Editing a minibinder against the ribosomal silencing factor RsfS

A tryptophan on a beta strand is the landmark of this site on RsfS, the ribosomal silencing factor from Amylolactobacillus. Leucines and other aromatic residues lie around it, along with several charged side chains. The binder is a helical miniprotein of 67 residues. All structures and outcomes here are predicted by a model, and none has been checked at the bench.

Target sequence: MNSKDLLKLIVGAVDEKHGEEIIVYDMRGISILSDYVVITNGNSNRQAHAITENVSEKLKEVNYYDFNIEGNKDSNWLLIDAKEVLVNVFTDEAREFYGLEKLWSDAKEIPVAELVD

Starting binder: PNFEKMPIGEVVKFAKDHKGNKRLANMAKQFKADNMPVEPARIALKVLEKTDSEAAQVMRDVLKMMQ

Structure prediction before any mutation:
């Protein structure tokens, strides 16, 4: 599975659990260790964890096990490190507080419409 | 700048622009004095290690001072 197919699977899983304001940064040409960074939020800790769990389950369904999840049941920021795709799932408040998106103001965004057919 | 209210991206940019500056050391001291939780900084480090190695080193130094 190439990194673009992986990205589509992940964004689909986020969208299925109603991840809000999904943003995808194209890191190719900026970083050699990661092709894409995904940022989204849920309305609550419960929704953020449900999004994260659904991404994990969809990866397993296609026999992709090469990922790690950082964070615990009380976290307001969860990371799914799927190697070439980094998925950041926040609560609303945590997303605004940490402002992770400002790190990549110069990166190209991939329209989500191109990733969910 | 008020470091405890700055987004992570702005903290990293500030730290890169002022490497070796007393303001970076004061930032780490303020985070420790406020008992800021280390979990978000560890998650940020994991992201930065794969996206920006210079910023990762800054975050690694901040984490060391918080502990």
């Amino acid at each position: 599975m190439n990194s673009k197919d992986l990205l589509k699977l992940i964004v689909g899983a986020v969208d299925e659990k109603h991840g809000e304001e999904i943003i995808v940064y194209d890191m190719r040409g900026i970083s050699i260790l990661s092709d894409y960074v995904v940022i989204t939020n849920g309305n609550s800790n419960r929704q953020a964890h449900a999004i994260t769990e659904n991404v994990s389950e969809k990866l397993k369904e296609v026999n992709y096990y090469d990922f790690n999840i950082e964070g615990n049941k009380d976290s307001n920021w969860l990371l799914i490190d799927a190697k070439e795709v980094l998925v950041n799932v926040f609560t609303d408040e945590a997303r605004e507080f940490y402002g992770l998106e400002k790190l990549w103001s110069d990166a190209k965004e991939i329209p989500v419409a191109e990733l969910v057919d | 700048p008020n470091f405890e209210k700055m987004p992570i991206g702005e903290v990293v940019k500030f730290a890169k622009d002022h490497k070796g500056n007393k303001r970076l050391a004061n930032m780490a001291k303020q985070f420790k004095a406020d008992n800021m939780p280390v979990e978000p900084a560890r998650i940020a480090l994991k992201v930065l290690e794969k996206t920006d190695s210079e910023a990762a080193q800054v975050m690694r130094d901040v984490l060391k001072m918080m502990q």

That tryptophan is target Trp77, and in the starting design it is covered by binder Ile8 from helix 1 and Pro40, Ile43 and Ala44 from helix 3. Further along helix 3, Val47 and Thr51 meet target Trp104, while Lys46 and Lys50 form salt bridges with target Glu70 and Asp81. Each mutant is made from the current lead and compared with it, beginning with this design.

G9E/E49V ranks lower than the starting design. Binder Gly9 in helix 1 only grazes target Tyr98, Gly99, Lys102 and Leu103, and binder Glu49 in helix 3 just reaches target Leu33. The mutant has no reliable pose, so its contacts are unknown. A glutamate may be hard to fit where glycine lies so near the target, but the two edits cannot be separated.

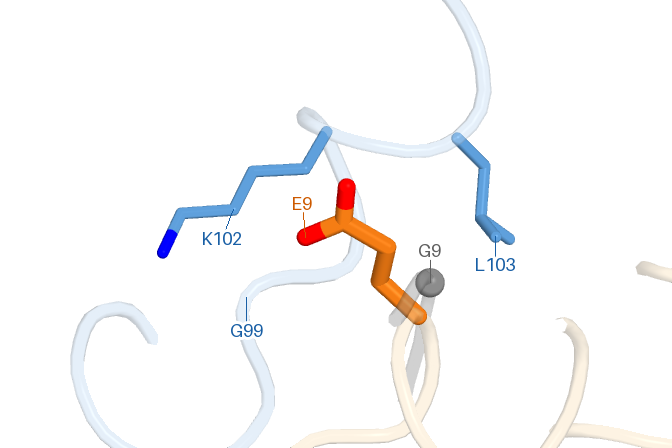
G9E beside target Gly99, Lys102 and Leu103, with the old side chain in gray, the new one in orange and target residues in blue. Throughout, dashed lines are the polar contacts of just the one model drawn; the text counts only contacts that most of the models share.

P40R/I43R is expected to reduce affinity sharply. In the current lead, Pro40 rests against target Trp77 and Tyr98, and Ile43 against Trp77 and Leu79. With the arginines, the model cannot place the binder with confidence. Long, charged side chains are probably a poor replacement for compact nonpolar ones on this hydrophobic surface.

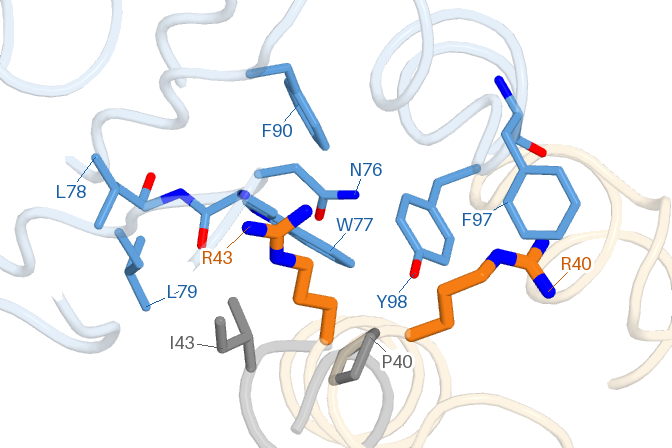
P40R/I43R laid onto the earlier design's pose, with target residues including Trp77, Leu79, Phe97 and Tyr98.

For Q30K/L48V, predicted affinity is lower. Binder Gln30 in helix 2 has no steady contact with the target, and Leu48 in helix 3 only brushes target Leu103. No dependable pose emerges, and the old contacts explain little. Valine is shorter than leucine and less favorable in a helix, so the cost could lie in the binder's own fold.

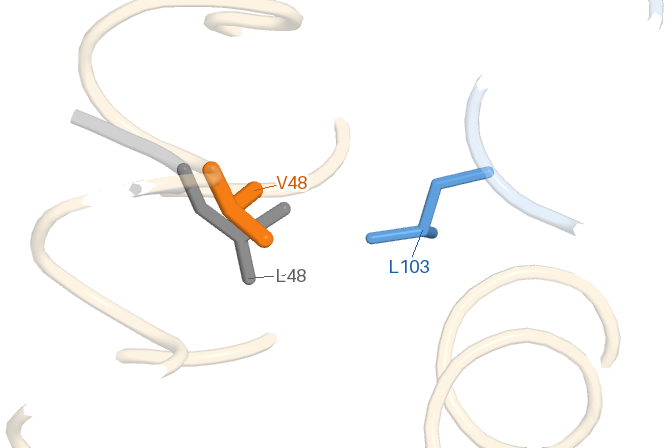
L48V next to target Leu103.

K50M is inferior by the score. Binder Lys50 lays its carbon chain along target Leu33 and Leu86, makes a backbone hydrogen bond with Ser31 and pairs its charge with Asp81, although the like charge of target Lys83 is close. Methionine offers a similar nonpolar chain without the charge, and its pose is uncertain. This suggests that the attraction to Asp81 outweighs any repulsion from Lys83.

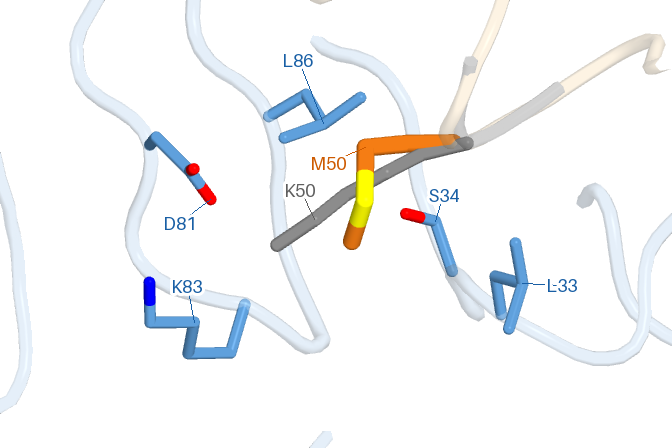
K50M among target Leu33, Ser34, Asp81, Lys83 and Leu86.

K22P/A44L ranks higher and becomes the current lead, so both edits carry forward. Binder position 22 in helix 2 makes no steady target contact as either lysine or proline. Position 44 lies against target Trp77 before and after, and leucine plausibly covers more of the indole ring than alanine can. The proline could also contribute through the binder's shape, so neither edit gets sole credit.

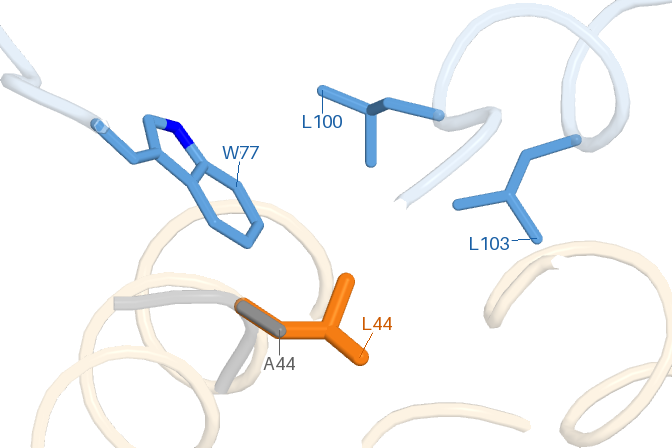
A44L with target Trp77, Leu100 and Leu103.

With P40F/K50E, predicted affinity is far lower than for the current lead. The mutant finds no trustworthy placement. Glutamate at binder position 50 would put a negative charge where lysine pairs with target Asp81, turning attraction into repulsion. Phenylalanine keeps position 40 nonpolar, but it may be too bulky for the space that proline occupies against target Trp77 and Tyr98.

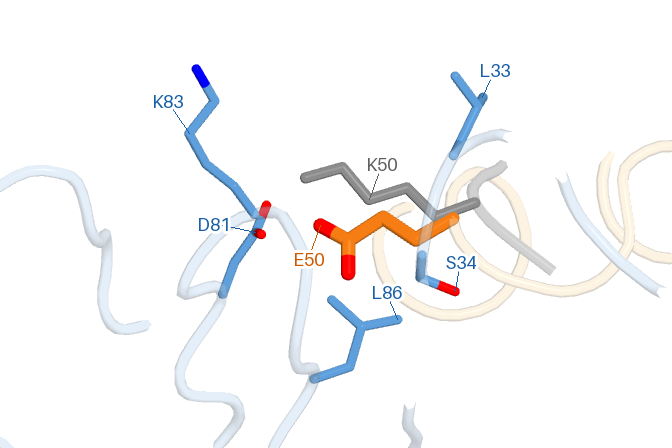
K50E laid onto the earlier design's pose, near target Leu33, Asp81, Lys83 and Leu86.

A28G is expected to reduce affinity. Neither alanine nor glycine at this helix 2 position has a lasting contact with the target. Elsewhere, binder Ile8 loses its backbone hydrogen bond to target Tyr98, while binder Pro7 comes to rest on that tyrosine. Glycine tends to loosen helices, and a less stable helix 2 may alter how the start of helix 1 is presented.

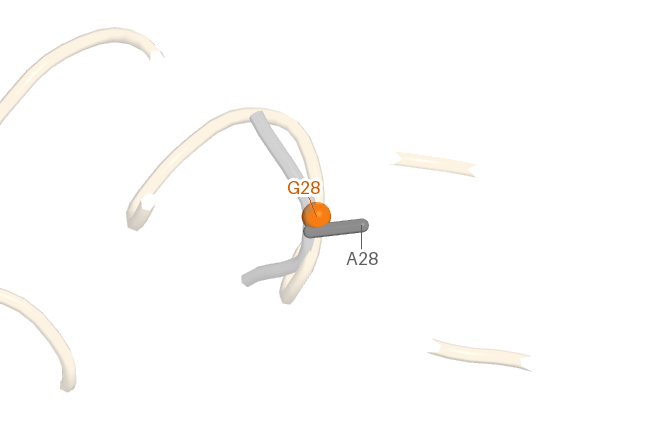
A28G in the binder, with no target residue close enough to be drawn.

P40L/L44V ranks far lower. Both edits replace binder residues that cover target Trp77, with Pro40 also meeting Tyr98, and the model no longer settles on a pose. Both new side chains are nonpolar, so hydrophobicity alone appears insufficient here. Leucine may crowd position 40, and valine, which branches close to the backbone, may fit position 44 poorly.

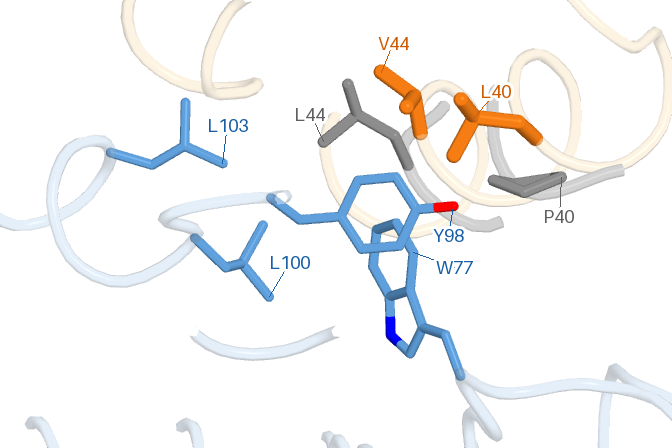
P40L/L44V with target Trp77, Tyr98, Leu100 and Leu103.

T51S is inferior by the score, and by a wide margin. Binder Thr51 nestles against target Met27 and Trp104. Serine retains the hydroxyl and lacks only a methyl group, yet the mutant cannot be positioned reliably. Since this edit stands alone, a reasonable inference is that the methyl fills a small but important nonpolar space beside those residues.

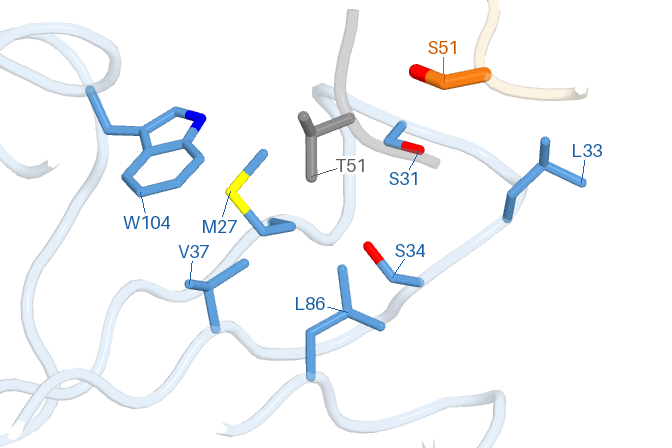
T51S laid onto the earlier design's pose, with target residues including Met27, Val37 and Trp104.

Predicted affinity for P22K/L48A is much lower. The first edit restores the starting lysine at a binder position without steady target contact, and the second trims a leucine that only skims target Leu103. The resulting pose is too uncertain to read. Such slight contact does not account for so large a drop, though Leu48 may brace the binder internally and losing Pro22 may cost something too.

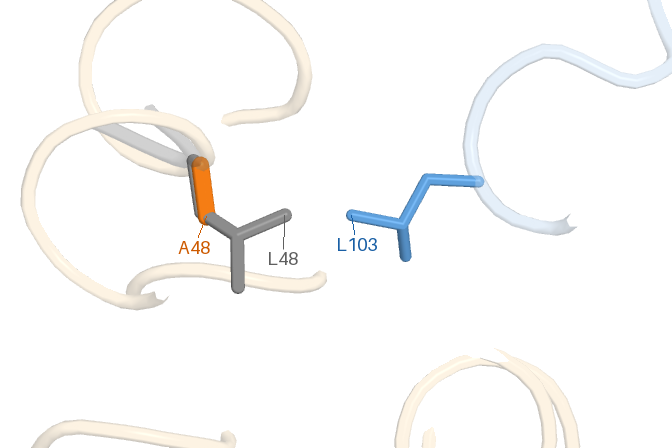
L48A next to target Leu103.

I8K/E10D ranks lower. In the current lead, Ile8 leans on target Tyr98 and shares a backbone hydrogen bond with it, while Glu10 forms a salt bridge with target Lys102. Neither Lys8 nor Asp10 keeps a steady contact, and the binder shifts on the target. Lysine is probably less suited to the aromatic surface, and aspartate, despite keeping the charge, may have too short a reach.

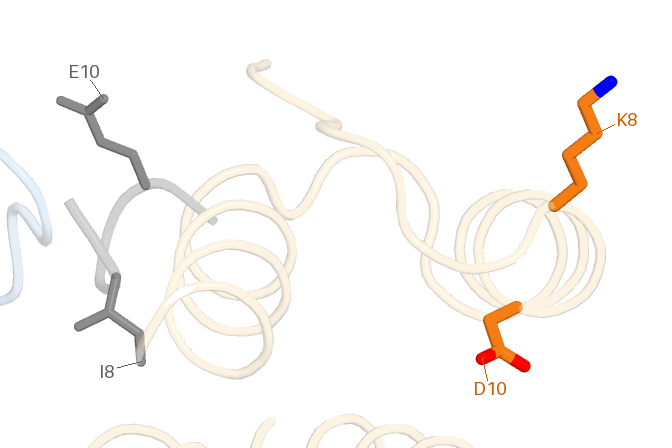
I8K/E10D with the old binder laid onto the new pose and no target residue near enough to show.

A33V/V38E is expected to enhance affinity greatly, and both edits pass into the current lead. Binder positions 33 in helix 2 and 38 in helix 3 have no steady target contact before or after. The visible change is at binder Ile8, whose backbone hydrogen bond moves from target Tyr98 to Phe97 and which now also lies against Phe97. The edits may adjust how the helices sit together, but that is an inference, and their separate shares are unknown.

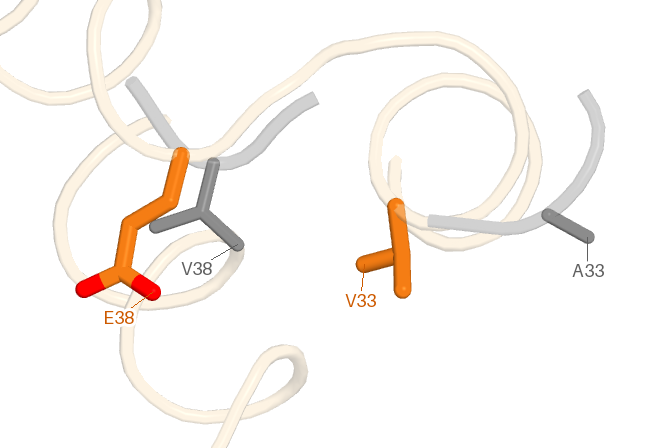
A33V/V38E with the old binder laid onto the new pose and no target residue within drawing range.

Q30E/P37G is inferior to the current lead by the score. Neither binder site, in helix 2 or in the loop after it, engages the target steadily in either form. The mutant gains a backbone hydrogen bond from binder Ile8 to target Tyr98, plus salt bridges from binder Glu10 to target Lys102 and from binder Arg42 to target Glu70. These gains do not explain the result. Glycine in place of proline may make the loop too flexible.

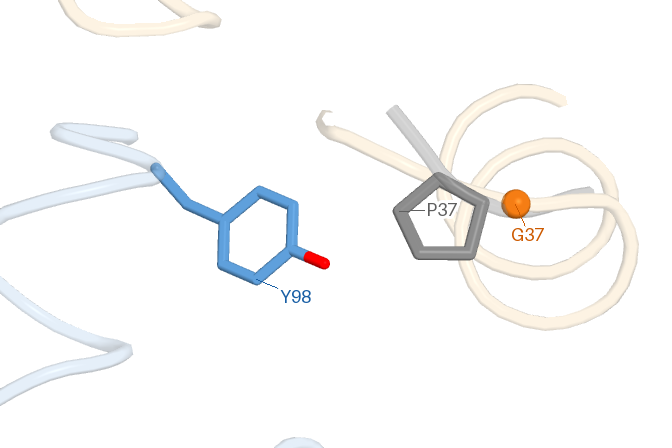
P37G near target Tyr98.

For I8W/N35V, predicted affinity is lower. Binder Trp8 keeps the isoleucine's contacts with target Phe97 and Tyr98 and adds a backbone hydrogen bond to Tyr98. Binder Val35 gives up the asparagine's faint contact with Phe97, and neighboring Met36 comes away from Tyr98. The larger ring may displace Met36, or the edit at position 35 may move the loop that carries it.

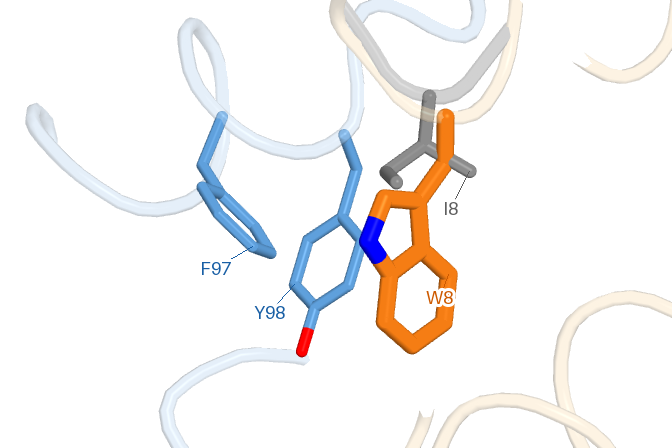
I8W with target Phe97 and Tyr98.

K32L ranks far higher and is carried into the current lead. Binder position 32 in helix 2 has no steady target contact as lysine or leucine, but binder Pro7 now settles against target Gly99 and Lys102. The gain belongs to this single edit and appears to be indirect. Leucine may firm up the helical bundle and so bring the loop before helix 1 closer to the target.

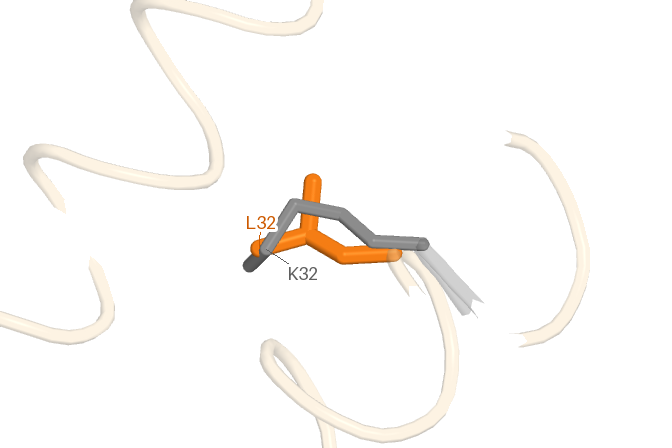
K32L in the binder, with no target residue close enough to appear.

E39I/L44I is expected to reduce affinity. Binder Glu39 hydrogen bonds to target Asn72 and Ser75, whereas isoleucine makes only glancing contact with Gly71, Asn72 and Ser75. Binder Ile44 still meets target Trp77, and binder Thr51 gains a hydrogen bond to target Trp104. Losing the polar partner for that target loop is a plausible cause, although the changed branching at position 44 may also matter.

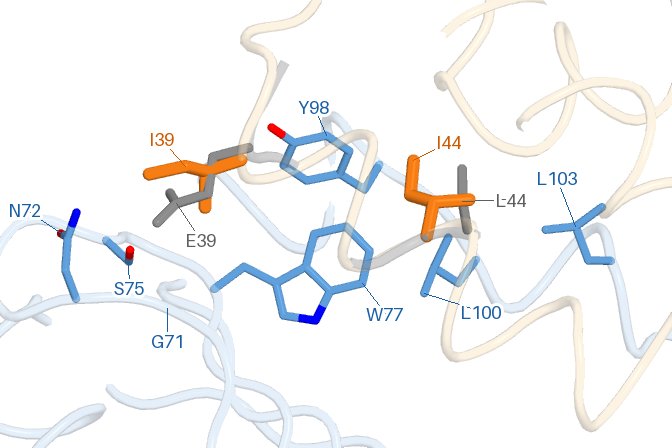
E39I/L44I with target residues including Asn72, Ser75, Trp77 and Tyr98.

The best design overall is the one produced by K32L, which carries K22P/K32L/A33V/V38E/A44L relative to the start. It ranks far higher than the starting design, and its interface is predicted with confidence.

Final binder: PNFEKMPIGEVVKFAKDHKGNPRLANMAKQFLVDNMPEEPARILLKVLEKTDSEAAQVMRDVLKMMQ

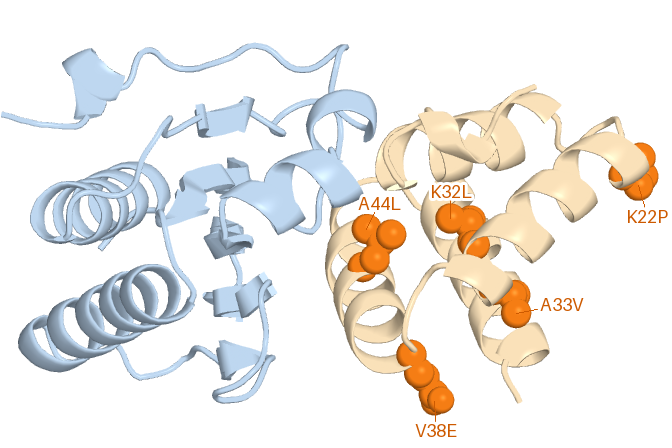
The whole final complex, with the target in pale blue, the binder in pale orange and side chains that differ from the start as orange spheres.

The predictions favor a binder whose helix 3 lays closely fitting side chains across target Trp77, Leu79 and Trp104. That means proline at binder position 40, isoleucine at 43, leucine at 44, valine at 47 and threonine, with its methyl group, at 51. Around them, binder Glu39 supplies hydrogen bonds to target Asn72 and Ser75, and binder Lys46 and Lys50 supply positive charges for target Glu70 and Asp81. Single edits support Lys50 and Thr51 directly. The other choices rest on paired edits or, for Lys46 and Val47, on modelled contacts alone.

On the target stretch from Phe97 to Leu103, the favored binder uses nonpolar Pro7, Ile8, Val12 and Met36, backbone hydrogen bonds from Ile8 and Gly9, and a glutamate at position 10 beside target Lys102. The largest predicted gains come from K32L and A33V/V38E, which make no steady target contact but appear to help present this part of the binder.

The predictions disfavor removing the positive charge at binder position 50 or the methyl at 51, and placing glycine at 28. With the caution due to paired edits, they also argue against charged residues over the aromatic patch, larger replacements for Pro40 or Gly9, a nonpolar residue at 39, a shorter side chain at 48 and glycine at 37.